# Mutating a minibinder against a Pseudomonas DUF6957 protein

The target is a DUF6957 domain-containing protein from Pseudomonas.

Target sequence: MSESNPLAQMANFLYGAGTPTAGLNLNPEEASREAQRRYPHKQYCLVTQWMLVDLLVADPALWAVEHPGKVPRLVLAHNIVFDSAGRFPPGYWVRSTFQVSYAEEGFFETGNTVYALLGEGCSKTEALEVVFSLY

Starting binder sequence: SEEDERLLAEAERVYEETVEKVKGVDEGEYLRIIDENRATQEELASKVKSKEIRLQVDALAVMKFTVII

Predicted structure:
Amino acid sequence: MSESNPLAQMANFLYGAGTPTAGLNLNPEEASREAQRRYPHKQYCLVTQWMLVDLLVADPALWAVEHPGKVPRLVLAHNIVFDSAGRFPPGYWVRSTFQVSYAEEGFFETGNTVYALLGEGCSKTEALEVVFSLY
Amino acid sequence: SEEDERLLAEAERVYEETVEKVKGVDEGEYLRIIDENRATQEELASKVKSKEIRLQVDALAVMKFTVII
């Protein structure tokens, strides 16, 4: 089906191939301690089966002005291992807000949460409209 | 196929109903409703023959409910 079908586009994004990307080689207890050490004033969320998503925005310069301190990038993960804020039990999907910072070891920081990316995941590029099309 | 499209239409209807059901409910009820949607969508997906349509039904099983700032 064509790219004019929003559900088909979302399905292709979610389940299509991405670029293999290494994350943290830490068990959950180690990752929790390291997240707390690096970001002592933020909640953290340990995830597996994750995707780093570079968002294609129509006007990057305008987007940057409207979102100071942010990068048009997010994490989408199939599996929450642990959420320090207790928002969701293990096993649920999560979509982050926009990136504030990223440590190459696999700590993805947003405004209120740092995501610890456990094990291997992938990287993708997708239009912002496609990623946000499920309502 | 016409059967696959009918199954997809049913999956979309179930998803929209789920979106309405989760409005204004507490956390425990929210999670139960989301799990019901996932189970229903997986059942529908098992009946779909086209891989393209099956992946669309699978996407509806993914409820995007976490925006973490």

Nothing here is measured; all structures and outcomes are computed predictions.

Step 1. From what the model says, Q56->M likely enhances binding over the starting design. In the binder's third helix, both side chains rest against the target's helical residues L7 and A8. These are nonpolar, so methionine plausibly suits them better than glutamine's amide does. Farther along, binder T66 gains contact with target W93, and binder I69 forms a backbone hydrogen bond with target T97. This variant becomes the running best.

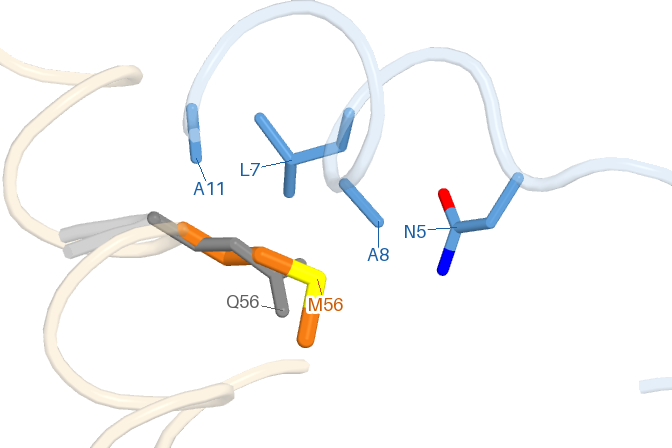
Q56->M beside target L7, A8 and A11, with the old side chain in gray, the new one in orange and target residues in blue. Throughout, dashed lines are the polar contacts of just the one model drawn; the description keeps to bonds found in a majority of the models.

Step 2. The binder bearing D58->K is predicted to engage the target more tightly than the running best does. Both residues lie against target Y15 from the third helix. The backbone of K58 hydrogen-bonds to Y15, but the starting design has that bond too. Lysine's long aliphatic stem may simply cover the ring better than a short carboxylate can. Binder V62 also reaches target L14, while binder T66 loses target V94 and R95 and the bond to target T97 lapses. K58 is kept.

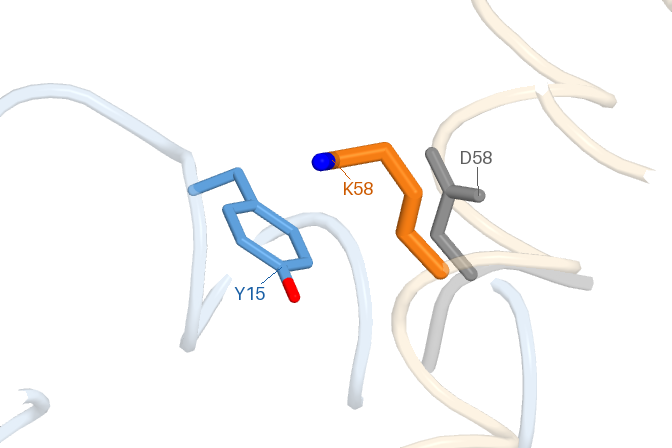
D58->K beside target Y15.

Step 3. Swapped into the running best, V67->P boosts predicted binding. In the binder's C-terminal loop, valine only grazes target F88 and R95. Proline settles against target F88 and W93 and forms a backbone-to-backbone hydrogen bond with R95. Its ring restricts the backbone, which may hold the loop in a shape that fits here. Binder T66 regains target V94 and R95, although binder D35 and V62 ease away from target Y92 and L14, respectively. P67 is carried forward.

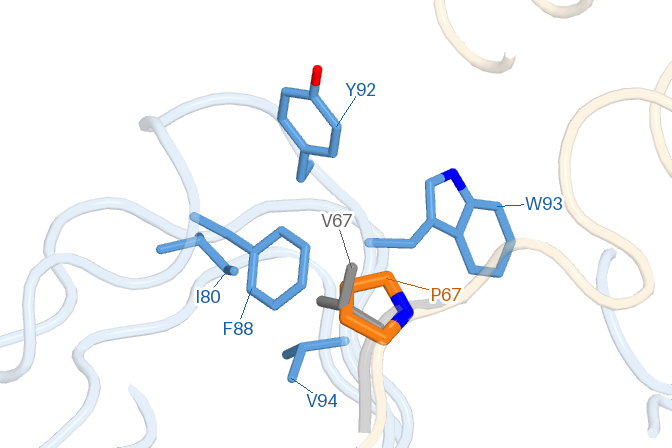
V67->P among target F88, Y92, W93 and V94.

Step 4. It seems that R38->K, when placed in the running best, is inconsequential for predicted binding. Arginine, in the binder's second helix, skims target G91 and Y92, and lysine skims only G91. The mutation keeps the positive charge at a lightly engaged position, which may be why it matters little. R38 stays.

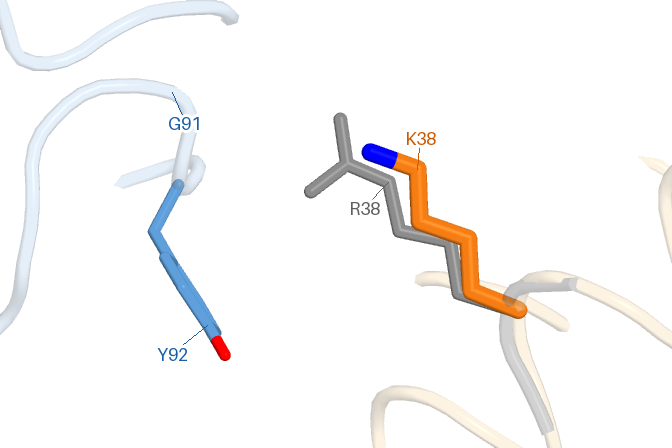
R38->K near target G91 and Y92.

Step 5. The binder with L60->W is expected to bind less avidly than the running best. Either side chain meets target L7 from the third helix, so the much larger indole finds no new partner and may be awkward to accommodate. Binder V62 recovers its contact with target L14, but that does not rescue the variant. L60 is retained.

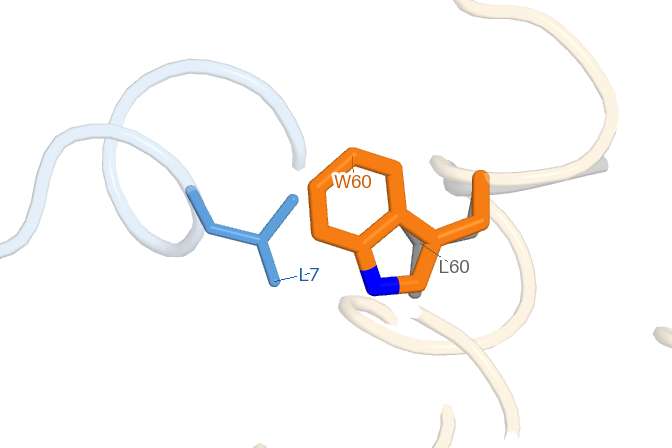
L60->W beside target L7.

Step 6. According to the model, M56->V likely diminishes binding. Valine still touches target L7 and A8, and binder M63 gains contact with L7, so the contacts alone do not explain the loss. Valine is shorter and branches at its beta carbon, so it may fill the space less well and favor the third helix less. M56 stays.

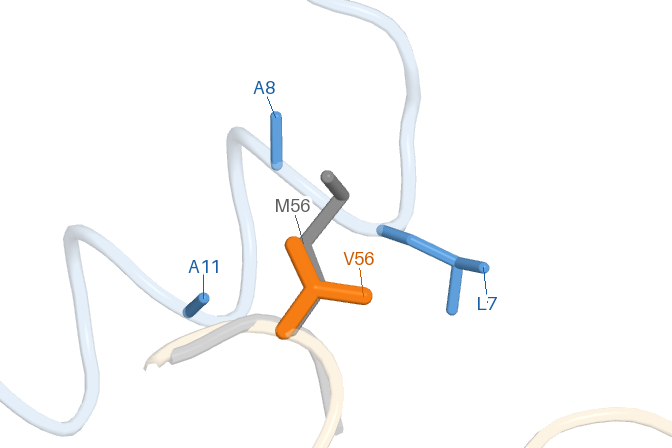
M56->V beside target L7, A8 and A11.

Step 7. The binder bearing P67->Y is predicted to engage the target less tightly than the running best does. Tyrosine keeps the loop's contact with target F88 and its backbone bond to R95. It also lies against target Y92 and V94, and meets W93 through a backbone hydrogen bond. However, binder L31 loses target F88. The large ring may compete with the second helix for this patch, and the loop gives up proline's stiffness. P67 remains, despite having fewer partners.

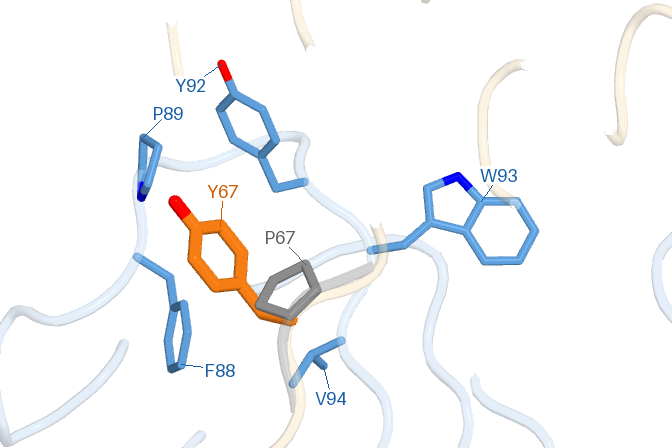
P67->Y among target F88, Y92, W93 and V94.

Step 8. Introduced into the running best, L60->I impairs modelled binding. Isoleucine contacts target L7 as leucine does, and binder V62 again picks up target L14, so no lost contact accounts for the result. Since both tryptophan and an isomer of leucine fare worse, this helical position probably depends on shape as well as hydrophobicity. L60 is kept.

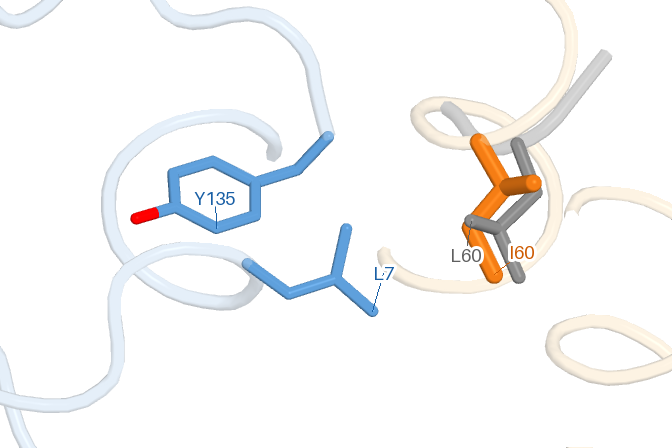
L60->I with target L7 and Y135.

Step 9. In the predictions, E27->K appears favorable to binding. Glutamate, in the binder's second helix, hardly reaches target R87. Lysine donates a hydrogen bond to the backbone of R87 and leans on target F88. A lysine near an arginine might look repulsive, but its partner is the backbone carbonyl, to which a charged glutamate cannot donate. These new contacts plausibly explain the gain, and K27 joins the running best.

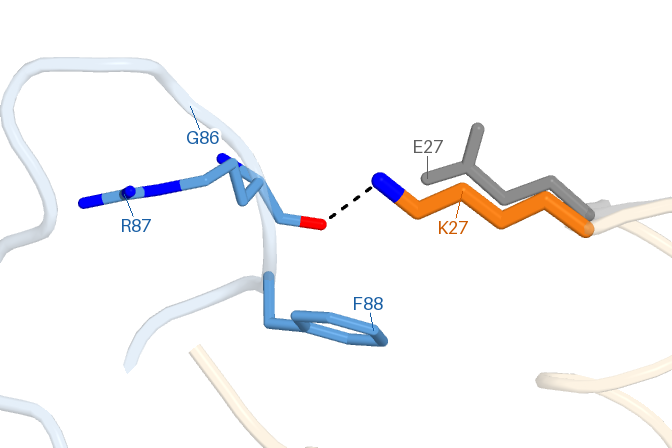
E27->K beside target G86, R87 and F88.

Step 10. The binder with M56->W should, by the model's estimate, bind less avidly than the running best. Tryptophan meets the same target residues as methionine, L7 and A8, so the cause has to be inferred. With glutamine, valine and tryptophan all behind methionine, the site seems to suit a slender, flexible, nonpolar chain. M56 is retained.

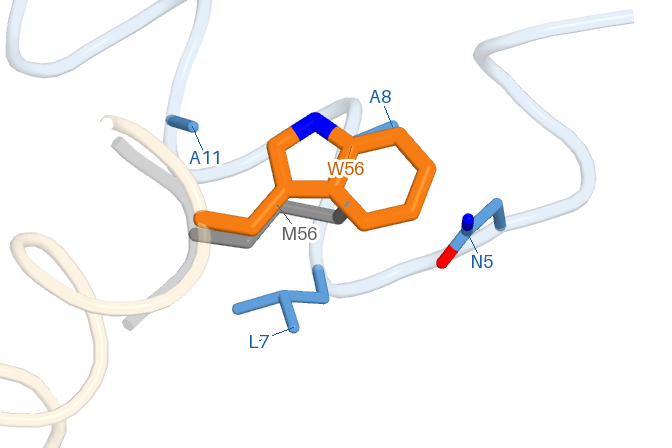
M56->W beside target L7, A8 and A11.

Step 11. From what the model says, T66->I likely strengthens binding. In the binder's terminal loop, threonine sits against target W93, V94 and R95, and its backbone hydrogen-bonds to target Y135. Isoleucine gives up that bond but keeps the strand contacts and adds target L76. Replacing a hydroxyl with hydrocarbon probably fills this largely nonpolar site better. I66 is carried forward.

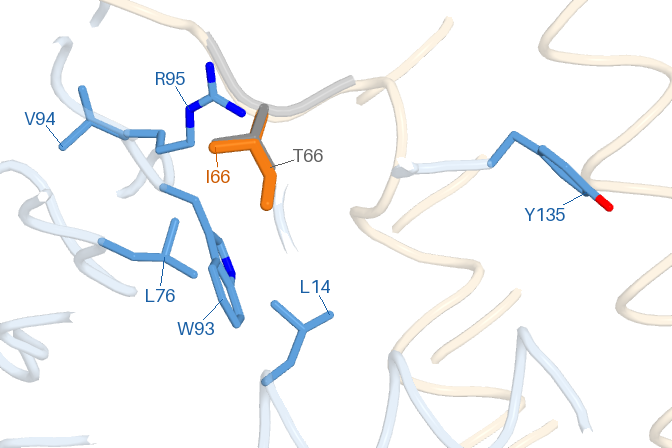
T66->I among target L76, W93, V94, R95 and Y135.

Step 12. The binder bearing I68->W is computed to engage the target about as tightly as the running best does. Isoleucine at this loop position touches target R95, while tryptophan also spreads over S96, T97 and F132. The wider footprint brings no clear benefit, and the contacts do not reveal why. I68 stays.

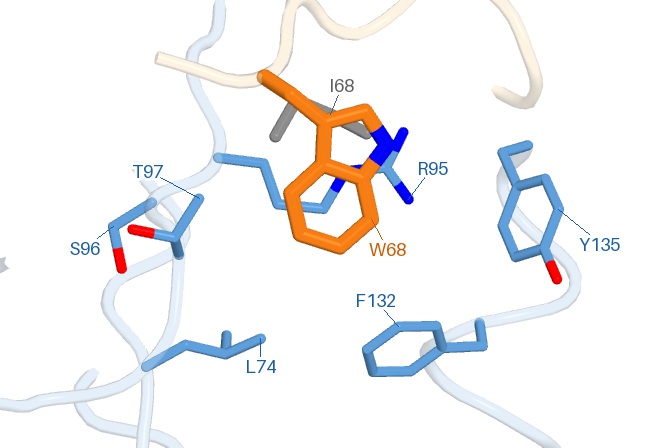
I68->W near target R95, S96, T97 and F132.

Step 13. Swapped into the running best, E5->Q does not appreciably alter predicted binding. Neither residue, in the binder's first helix, makes lasting contact with the target, so removing the charge presumably leaves the interface undisturbed. E5 remains.

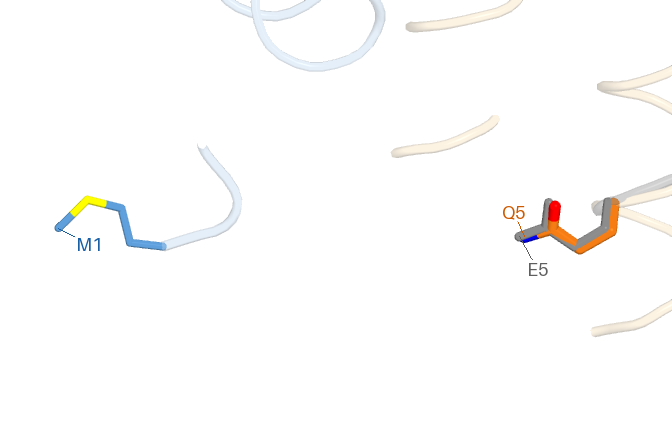
E5->Q shown with target M1.

Step 14. It seems from the model that I66->H is strongly unfavorable to binding. Histidine keeps target L76, W93 and R95 but trades V94 for L134, while binder I34, R38 and P67 gain contact with target W93. A likely cost is burying a polar ring without good hydrogen-bond partners, which fits isoleucine also beating the polar threonine. I66 is kept.

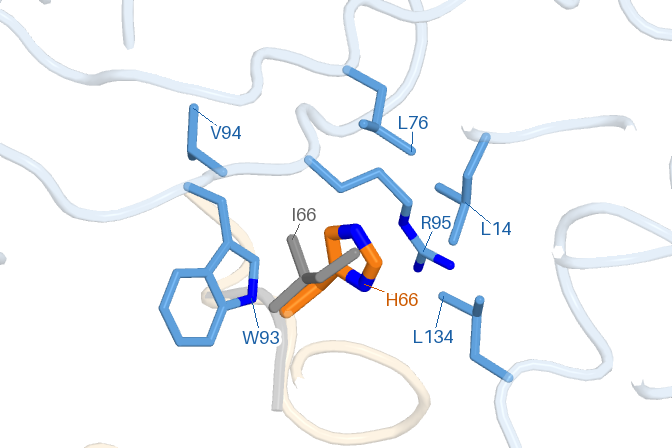
I66->H among target L76, W93, V94, R95 and L134.

Step 15. The binder with I68->M is expected to bind about as avidly as the running best. Methionine preserves the contact with target R95 and extends to T97. As with tryptophan, the extra reach makes little difference, suggesting that this loop position tolerates varied hydrophobic shapes. The running best is unchanged.

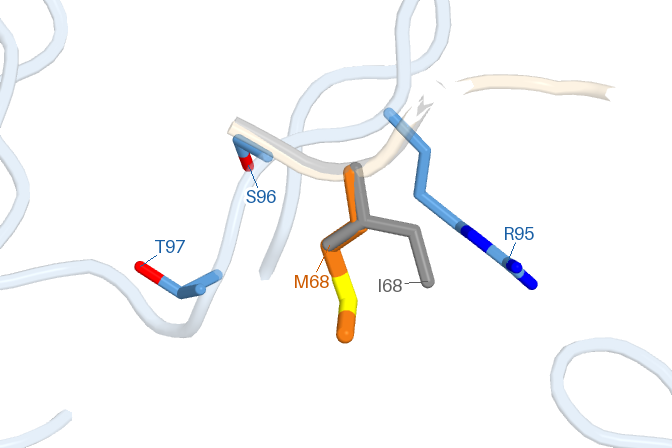
I68->M near target R95, S96 and T97.

Step 16. According to the model, K27->R likely has little effect on binding. From the second helix, arginine reproduces lysine's hydrogen bond to the backbone of target R87 and its contact with F88. Either long, positively charged donor appears to serve, and K27 stays.

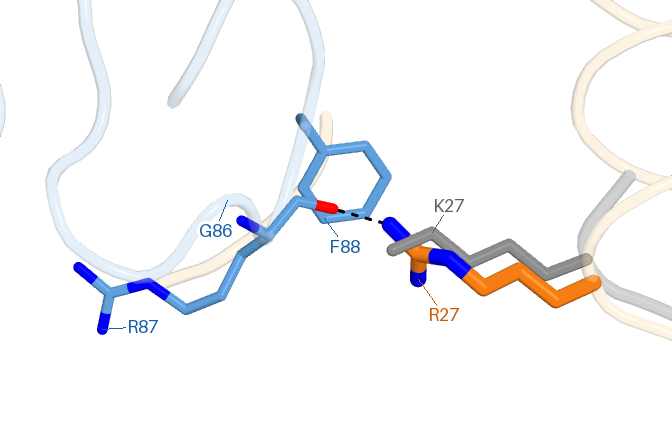
K27->R beside target G86, R87 and F88.

The best design overall carries E27->K + Q56->M + D58->K + T66->I + V67->P. It is predicted to bind far better than the starting design, and its interface is modelled with confidence.

Final binder sequence: SEEDERLLAEAERVYEETVEKVKGVDKGEYLRIIDENRATQEELASKVKSKEIRLMVKALAVMKFIPII

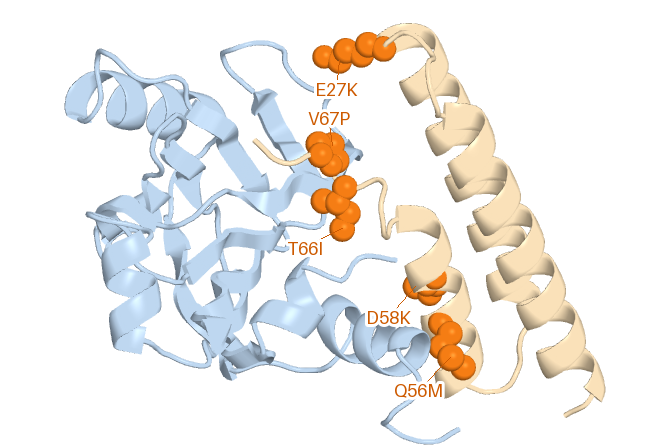
The whole final complex, with the target in pale blue, the binder in pale orange and side chains that differ from the start as orange spheres.

The predictions favor a binder that covers both the target's N-terminal helix and its strand surface around W93. Against target L7 and A8, they prefer methionine at binder position 56, with leucine at 60 alongside L7. At binder position 58, lysine suits target Y15 better than aspartate does. Binder L55, A59 and V62 extend this face across target Y15, A11 and W93, though no step tests them.

On the strand surface, the predictions favor a nonpolar isoleucine at binder position 66, against target L76, W93, V94 and R95, followed by proline at 67. Backbone hydrogen bonds from binder P67 and I69 tie the loop to target R95. Nearby, binder position 27 does best with a long donor, lysine or arginine, for the backbone of target R87, while the untested binder residues L31, I34 and D35 surround target Y92. There is more freedom at binder positions 5, 38 and 68, at least among the residues tried.

The binder residues to avoid, by these predictions, are valine or tryptophan at 56, isoleucine or tryptophan at 60, tyrosine at 67 and, above all, histidine at 66. This target appears to reward matching shape and polarity more than simply touching additional residues.